# Minibinder design against an Antarcticibacterium BLUF domain-containing protein

Target sequence: MRYTICYVSTATAKLDKEKVSSLLKKIEESNNKNDVKGILLYSDGNFFHVMEGEKQYILELFSEIKSDRRHTNIIQIVGKEMETTAFDGFVTDIVTDENKYDSKTFQEYLEPLEGMDPKTKEVAKRMLEVFIETSN

Starting binder: QRDELRYLERAAQRAMQIALQALGFNPGSFEALLEYLGASPGTVRSYSELIDFLRERQAEDPRFGRAFRELIELLRERRRRIERALRRRQ

Folding the sequences together gives this model.
């Protein structure tokens, strides 16, 4: 049984770009090893996260995420079971003015979401669009 | 310190904007929420309208029920903070 969580959150401090980049790379590596698909993006003090994987693993991971002091104001939009795995891969990035309007970059963010049910994908895609549009 | 606080407050407002727009809010309905930096009766009314909107959508679409509850509670907490600030000014 697979499970999908989609949320946005707010950092508790203004984060050093180098520290964020290192954190994101570590998470990307770990999630790919553990068959977690999705995306984790950072911009302007906010994290945007979509993660899908084995249900027990995802729920335990999210419990750890909720207690992580590096962010707060966690707004979970999606939490649902899925019967099938659709797409391998987990992607992280820092969204900046330099990359946010590159259509190739946008497609790379969408790619991990392709296996979601249509309604969940629509919501996640809209969150991604607003996240990108409001980034500096 | 003050600059960082403003930065983080804007980030928290942005997180709410992202969630609300993904759930179908239009930018005009969101305007009062995004411009709130102080306390006003108009801001309280706007939070109340957003809460009512989300409660209606929660009833219509159970797939997102948890997300609506969490967002409703966040908005209620912020509305309470604004209401307290208004009382202190009176």
């Amino acid at each position: 049984m697979r499970y999908t969580i989609c949320y946005v959150s707010t950092a508790t401090a203004k984060l050093d770009k180098e520290k964020v980049s290192s954190l994101l790379k570590k998470i990307e590596e770990s999630n790919n090893k553990n068959d977690v698909k999705g995306i984790l993006l950072y911009s302007d003090g906010n994290f945007f996260h979509v993660m899908e994987g084995e249900k027990q693993y995802i729920l335990e991971l999210f419990s750890e995420i909720k207690s992580d002091r590096r962010h707060t104001n966690i707004i979970q939009i999606v939490g649902k079971e899925m019967e099938t795995t659709a797409f391998d891969g987990f992607v992280t990035d820092i969204v900046t003015d330099e990359n946010k309007y590159d259509s190739k970059t946008f497609q790379e963010y969408l790619e991990p979401l392709e296996g979601m049910d249509p309604k969940t994908k629509e919501v996640a895609k809209r969150m991604l669009e607003v996240f990108i549009e409001t980034s500096n | 310190q003050r600059d960082e606080l403003r930065y983080l407050e804007r980030a928290a407002q942005r997180a709410m904007q992202i969630a609300l727009q993904a759930l179908g809010f239009n930018p005009g309905s969101f305007e009062a929420l995004l411009e709130y930096l102080g306390a006003s009766p108009g801001t309280v009314r706007s939070y109340s309208e957003l809460i009512d909107f989300l409660r209606e959508r929660q009833a219509e679409d159970p797939r997102f029920g948890r997300a609506f509850r969490e967002l409703i509670e966040l908005l209620r907490e912020r509305r309470r903070r604004i209401e307290r600030a208004l009382r202190r000014r009176q």

All structures and outcomes here are computed predictions, not experimental measurements.

## 1. L23D

L23D is predicted to bind far worse than the parent sequence (the best design so far, here the starting binder). L23, on the binder's first helix, rests against target I77, whereas the mutant has no reliable docked structure. A charged carboxylate probably suits this hydrophobic contact poorly.

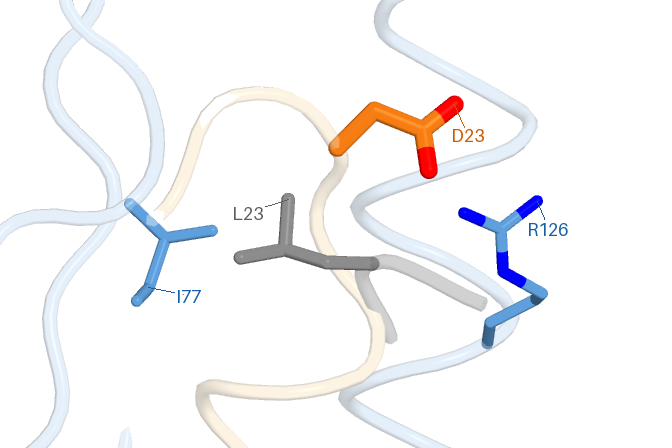
L23D beside target I77 and R126, with the old side chain gray, the new one orange and target residues blue. Dashes in these pictures mark polar contacts in a single prediction; some don't hold up in repeat predictions, and the text doesn't count them.

## 2. A22W

With A22W included, the binder is expected to fall far behind the parent sequence. A22 lies against target helix residues R126 and M127. No dependable complex emerges with tryptophan, which suggests too little room for its rings.

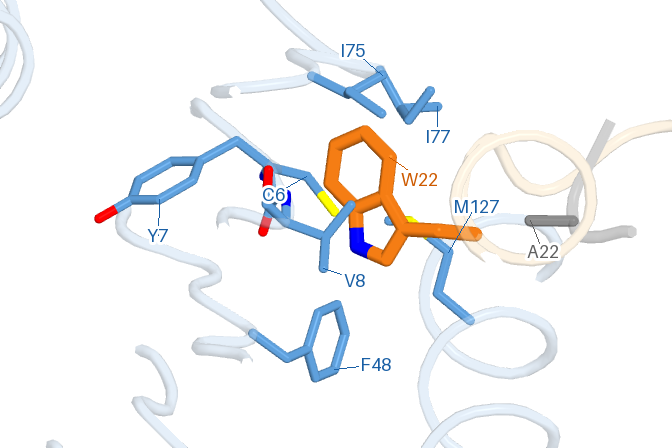
A22W laid onto the parent pose, near target V8, F48, I75, I77 and M127.

## 3. Q21M, A22Q, L23R

In silico, Q21M, A22Q and L23R together should lower affinity sharply. In the parent sequence, these positions contact target V130, R126, M127 and I77. The mutant's placement is uncertain. Crowding at 22 or charge at 23 could be responsible, but the effects cannot be separated.

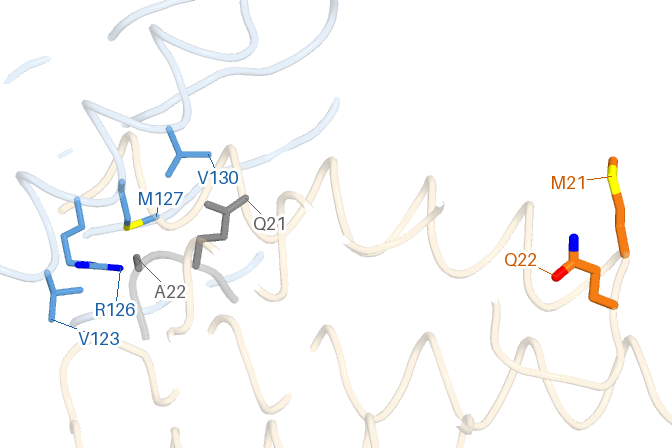
Q21M and A22Q laid onto the parent pose, with target V123, R126, M127 and V130.

## 4. A12V

The A12V mutant has stronger predicted binding than the parent sequence. Position 12, on the first helix, keeps its backbone hydrogen bond to target N73, and valine adds side-chain contact with T10 and N73, plausibly filling space that alanine leaves open. Nearby, binder Y7 and A11 gain hydrogen bonds, while binder E4 loses its hold on target K14. A12V is carried forward.

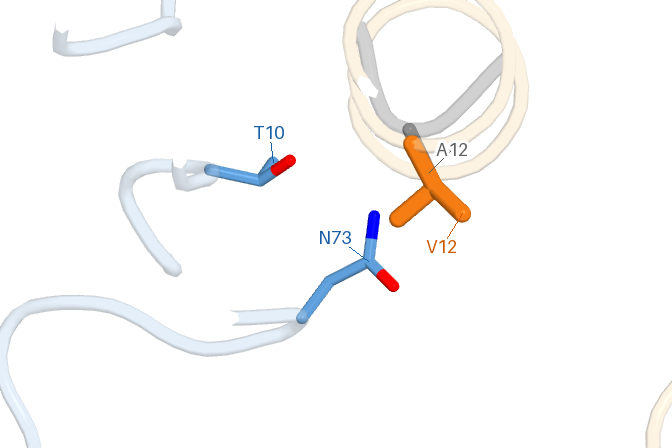
A12V with target T10 and N73.

## 5. A15V

A15V is a predicted improvement on the parent sequence. A15 only grazes the surrounding target residues, whereas valine settles against strand residues V8 and S9, apparently fitting a shallow hollow. On the binder's fourth helix, R66 gains contact with target Q76, and E70 with I75 and Q76, although the new hydrogen bonds from mutant 4 are lost. A15V is kept.

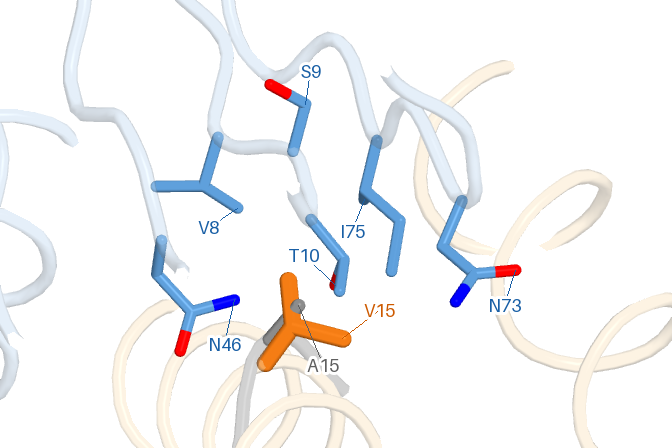
A15V among target V8, S9, T10, N46, N73 and I75.

## 6. R14S

As long as it carries R14S, the binder is expected to underperform the parent sequence badly. Binder R14 hydrogen-bonds to the backbone of target S43 and F131 and to the side chains of S43, N46, T134 and S135. The mutant cannot be docked with confidence. Serine is presumably too short to bridge these partners as arginine does with its long chain and multiple donors.

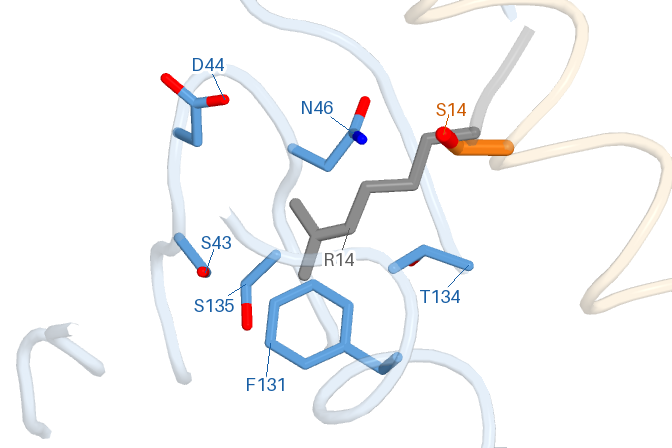
R14S with target S43, D44, N46, F131, T134 and S135.

## 7. V15Y

V15Y should, by computation, weaken binding greatly. Binder V15 sits against target V8 and S9, and the tyrosine mutant has no trustworthy binding mode. Taken with A15V, this suggests a site with room for a small branched side chain but not an aromatic ring.

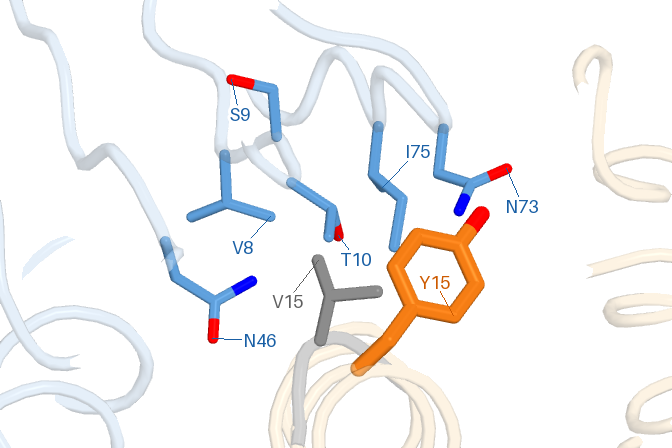
V15Y among target V8, S9, T10, N46, N73 and I75.

## 8. L75Y

For L75Y, modelled binding is much weaker than that of the parent sequence. Binder L75, on the fourth helix, has no lasting contact with the target, yet the mutant yields no reliable complex. The contacts do not explain this, though disturbed packing within the binder is possible.

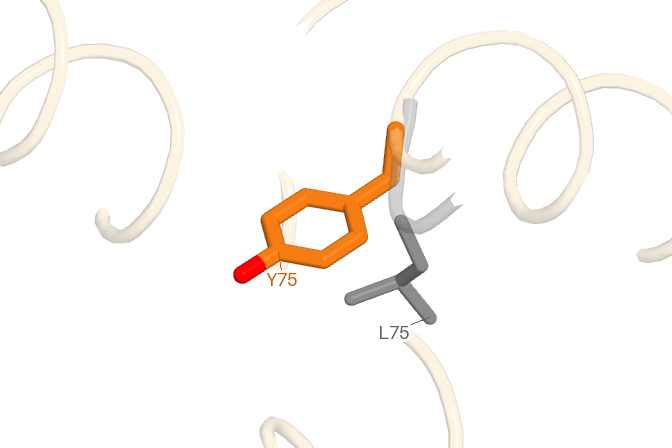
L75Y, with no target residue close enough to be drawn.

## 9. Y7F, N26L, R79Q

Y7F, N26L and R79Q together make a large predicted regression from the parent sequence. Of these binder positions, only Y7 engages the target, lying against K14, D44 and G45 and hydrogen-bonding to Y42 and the G45 backbone. The mutant's docking is unresolved. Loss of the tyrosine hydroxyl may matter, but that edit is not tested alone.

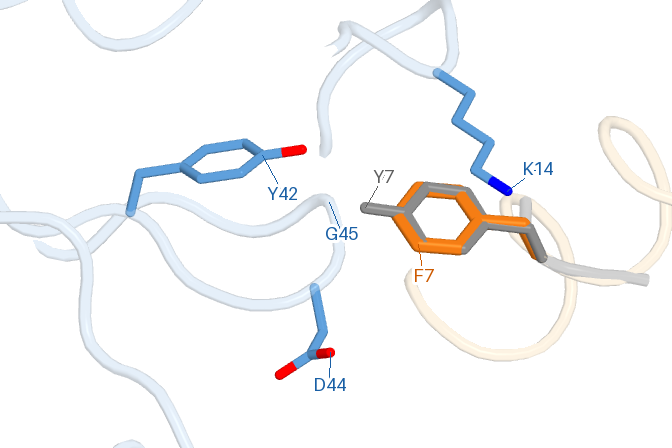
Y7F with target K14, Y42, D44 and G45.

## 10. A67P

With A67P, the binder is predicted to trail the parent sequence by a wide margin. Binder A67 touches target I77, and the mutant finds no convincing placement. Proline lacks the amide hydrogen used in helical bonding, so it may distort the fourth helix where it meets the target strand.

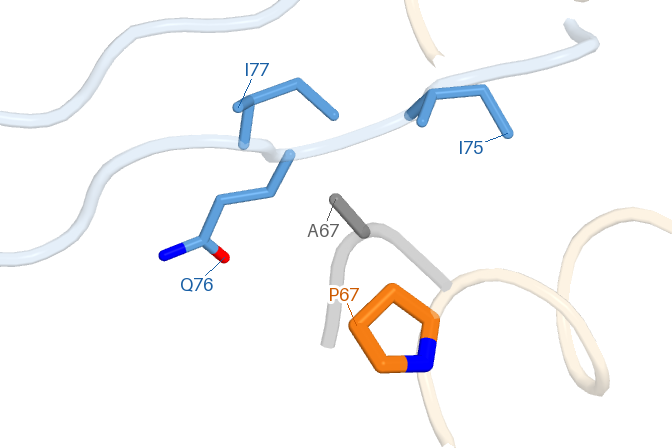
A67P with target I75, Q76 and I77.

## 11. Y36R, A59R, R79Q

In silico, Y36R, A59R and R79Q together should raise affinity. These sit in a binder loop, the third helix and the fourth helix, respectively, and none holds a contact with the target before or after. Binder E4 regains its hydrogen bond to the target K14 backbone, but the contacts do not show why, or which edit helps. All three join the parent sequence.

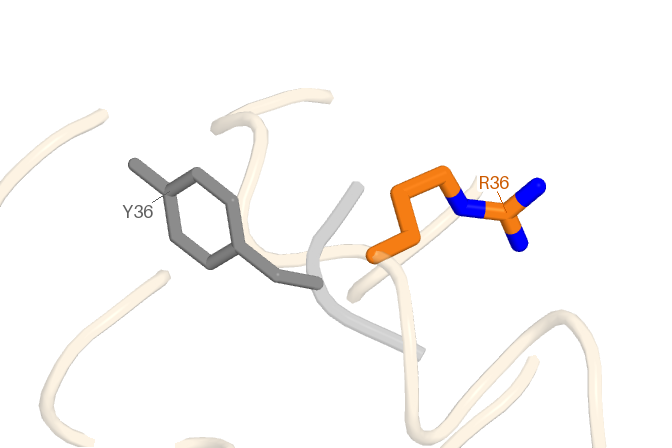
Y36R, with no target residue near enough to be drawn.

## 12. V12S, R14S, D61Q

The mutant combining V12S, R14S and D61Q has far weaker predicted binding than the parent sequence. Binder positions 12 and 61 now touch the target only lightly, with either residue. S14 hydrogen-bonds to target N136 and the S135 backbone but loses arginine's links to S43, N46, F131 and T134. Given mutant 6, R14S is the likeliest cause.

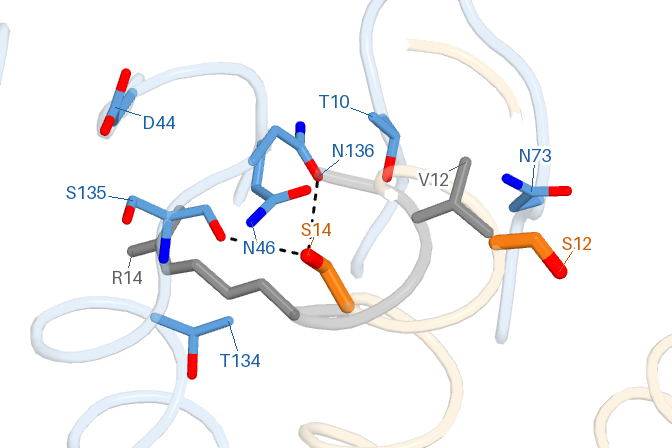
R14S and V12S with target T10, D44, N46, N73, T134, S135 and N136.

## 13. V12Q, A22V, A67Y

V12Q, A22V and A67Y amount to a steep predicted setback against the parent sequence. Binder Q12 meets target N73, and V22 touches R126 and M127 but lacks alanine's backbone hydrogen bond to R126. Binder Y67 and L23 both lose contact with target I77. Larger side chains may be prying this end of the interface apart, though no edit is isolated.

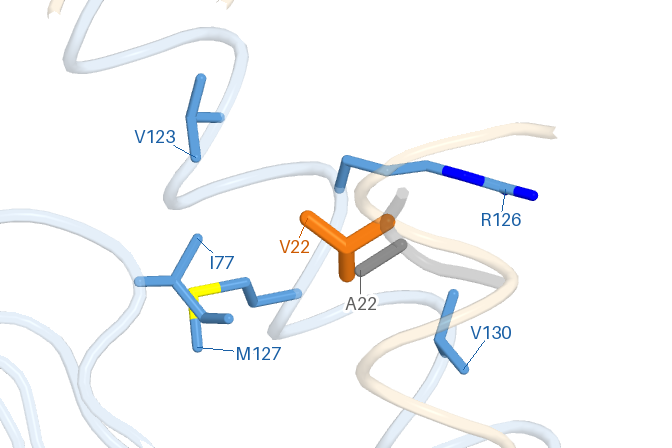
A22V with target I77, V123, R126, M127 and V130.

## 14. D3E, A22G, L75Y

Carrying D3E, A22G and L75Y, the binder is expected to bind much less well than the parent sequence. Binder G22 keeps the backbone hydrogen bond to target R126 but, lacking a methyl group, loses contact with M127. Positions 3 and 75 remain off the interface. Since L75Y fares poorly alone, the drop cannot be assigned to glycine.

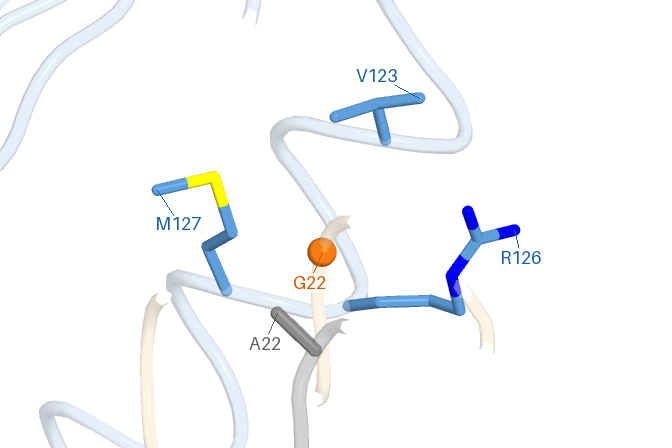
A22G with target V123, R126 and M127.

## 15. I18F, A22H, R66N

Computationally, I18F, A22H and R66N should reduce affinity substantially. Binder I18 nestles against target M127, V130 and F131, with A22 alongside, while binder R66 hydrogen-bonds to target Q76 despite the like charge of nearby K66. The mutant has no dependable docked structure. Two new rings may overcrowd the site, although replacing R66 could also contribute.

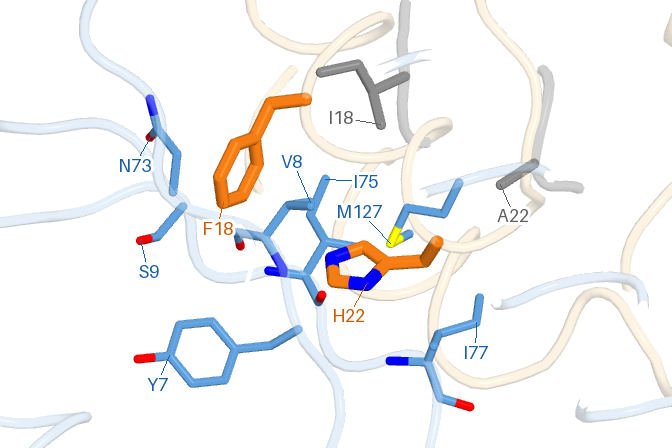
I18F and A22H laid onto the parent pose, near target V8, I75, I77 and M127.

## 16. L71R

Predicted binding of the L71R mutant is far below that of the parent sequence. Binder L71, on the fourth helix, makes a hydrophobic contact with target I75. With arginine the complex is uncertain, perhaps because a long, charged side chain fits poorly against that nonpolar surface.

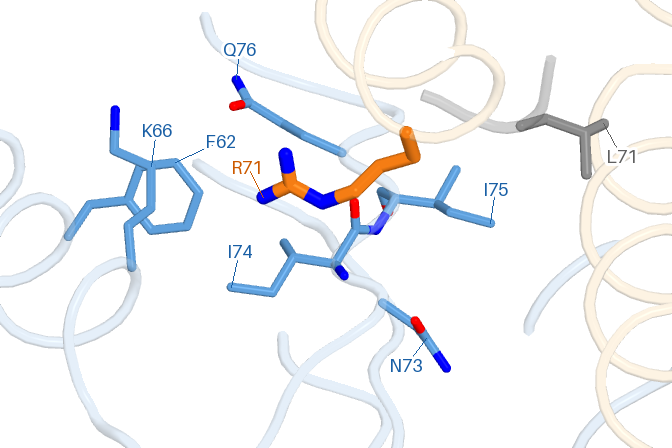
L71R laid onto the parent pose, with target F62, K66, N73, I74, I75 and Q76.

## 17. A11V, R14E, L23V

A11V, R14E and L23V give a major predicted decline from the parent sequence. Binder A11 lies close against target G45, R14 holds its hydrogen-bond network, and L23 reaches target I77. The mutant cannot be placed reliably. Glutamate cannot replace arginine's donors, which makes R14E a plausible cause, but either valine may add to the loss.

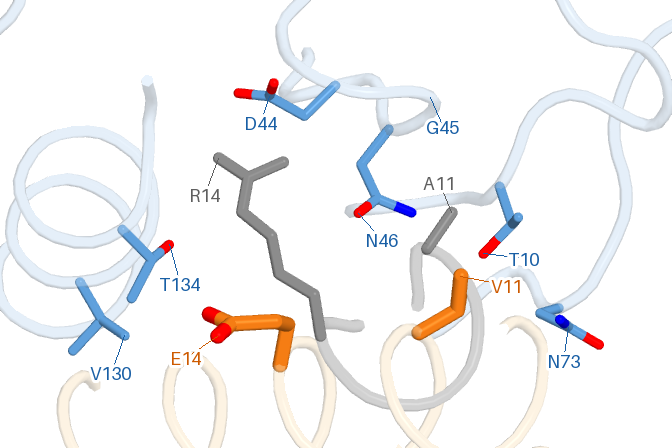
R14E and A11V laid onto the parent pose, near target G45, N46 and T134.

## Final design

The best design is mutant 11, carrying A12V, A15V, Y36R, A59R and R79Q. It has a confidently modelled interface and is predicted to bind far better than the starting binder.

Final sequence: QRDELRYLERAVQRVMQIALQALGFNPGSFEALLERLGASPGTVRSYSELIDFLRERQREDPRFGRAFRELIELLRERQRRIERALRRRQ

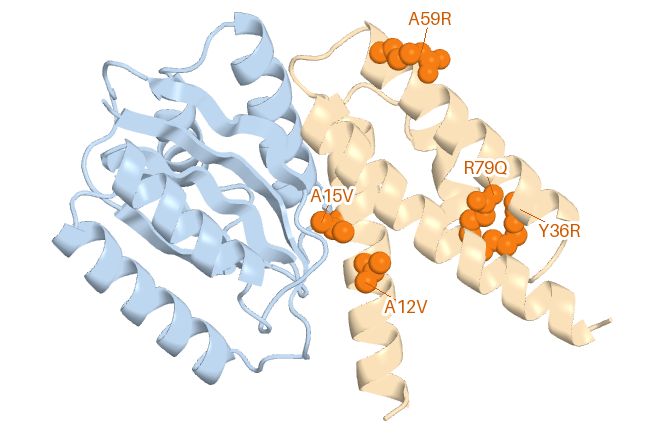
The final complex, with the target pale blue, the binder pale orange and side chains that differ from the start as orange spheres.

## What the predictions favor

The binder's first helix carries most of the interface. The predictions favor arginine at 14, bridging target S43, N46, F131, T134 and S135, and valine over alanine at 12 and 15, with V15 against target V8 and S9. Binder I18 and A22 meet the target helix around M127, while Y7 bonds to target Y42 and G45. Every mutant altering 22 fares poorly, although only tryptophan is tested alone. Support for Y7 and I18 comes only from their contacts and from combined edits.

Target I75 and I77 appear to want nonpolar partners, supplied by binder A19, L23, F64, A67, L71 and L74. The predictions argue against shortening binder R14, placing large rings at 15 or 22, adding charge at 23 or 71, and putting proline at 67. They also favor keeping leucine rather than tyrosine at binder position 75, even though it lies off the interface.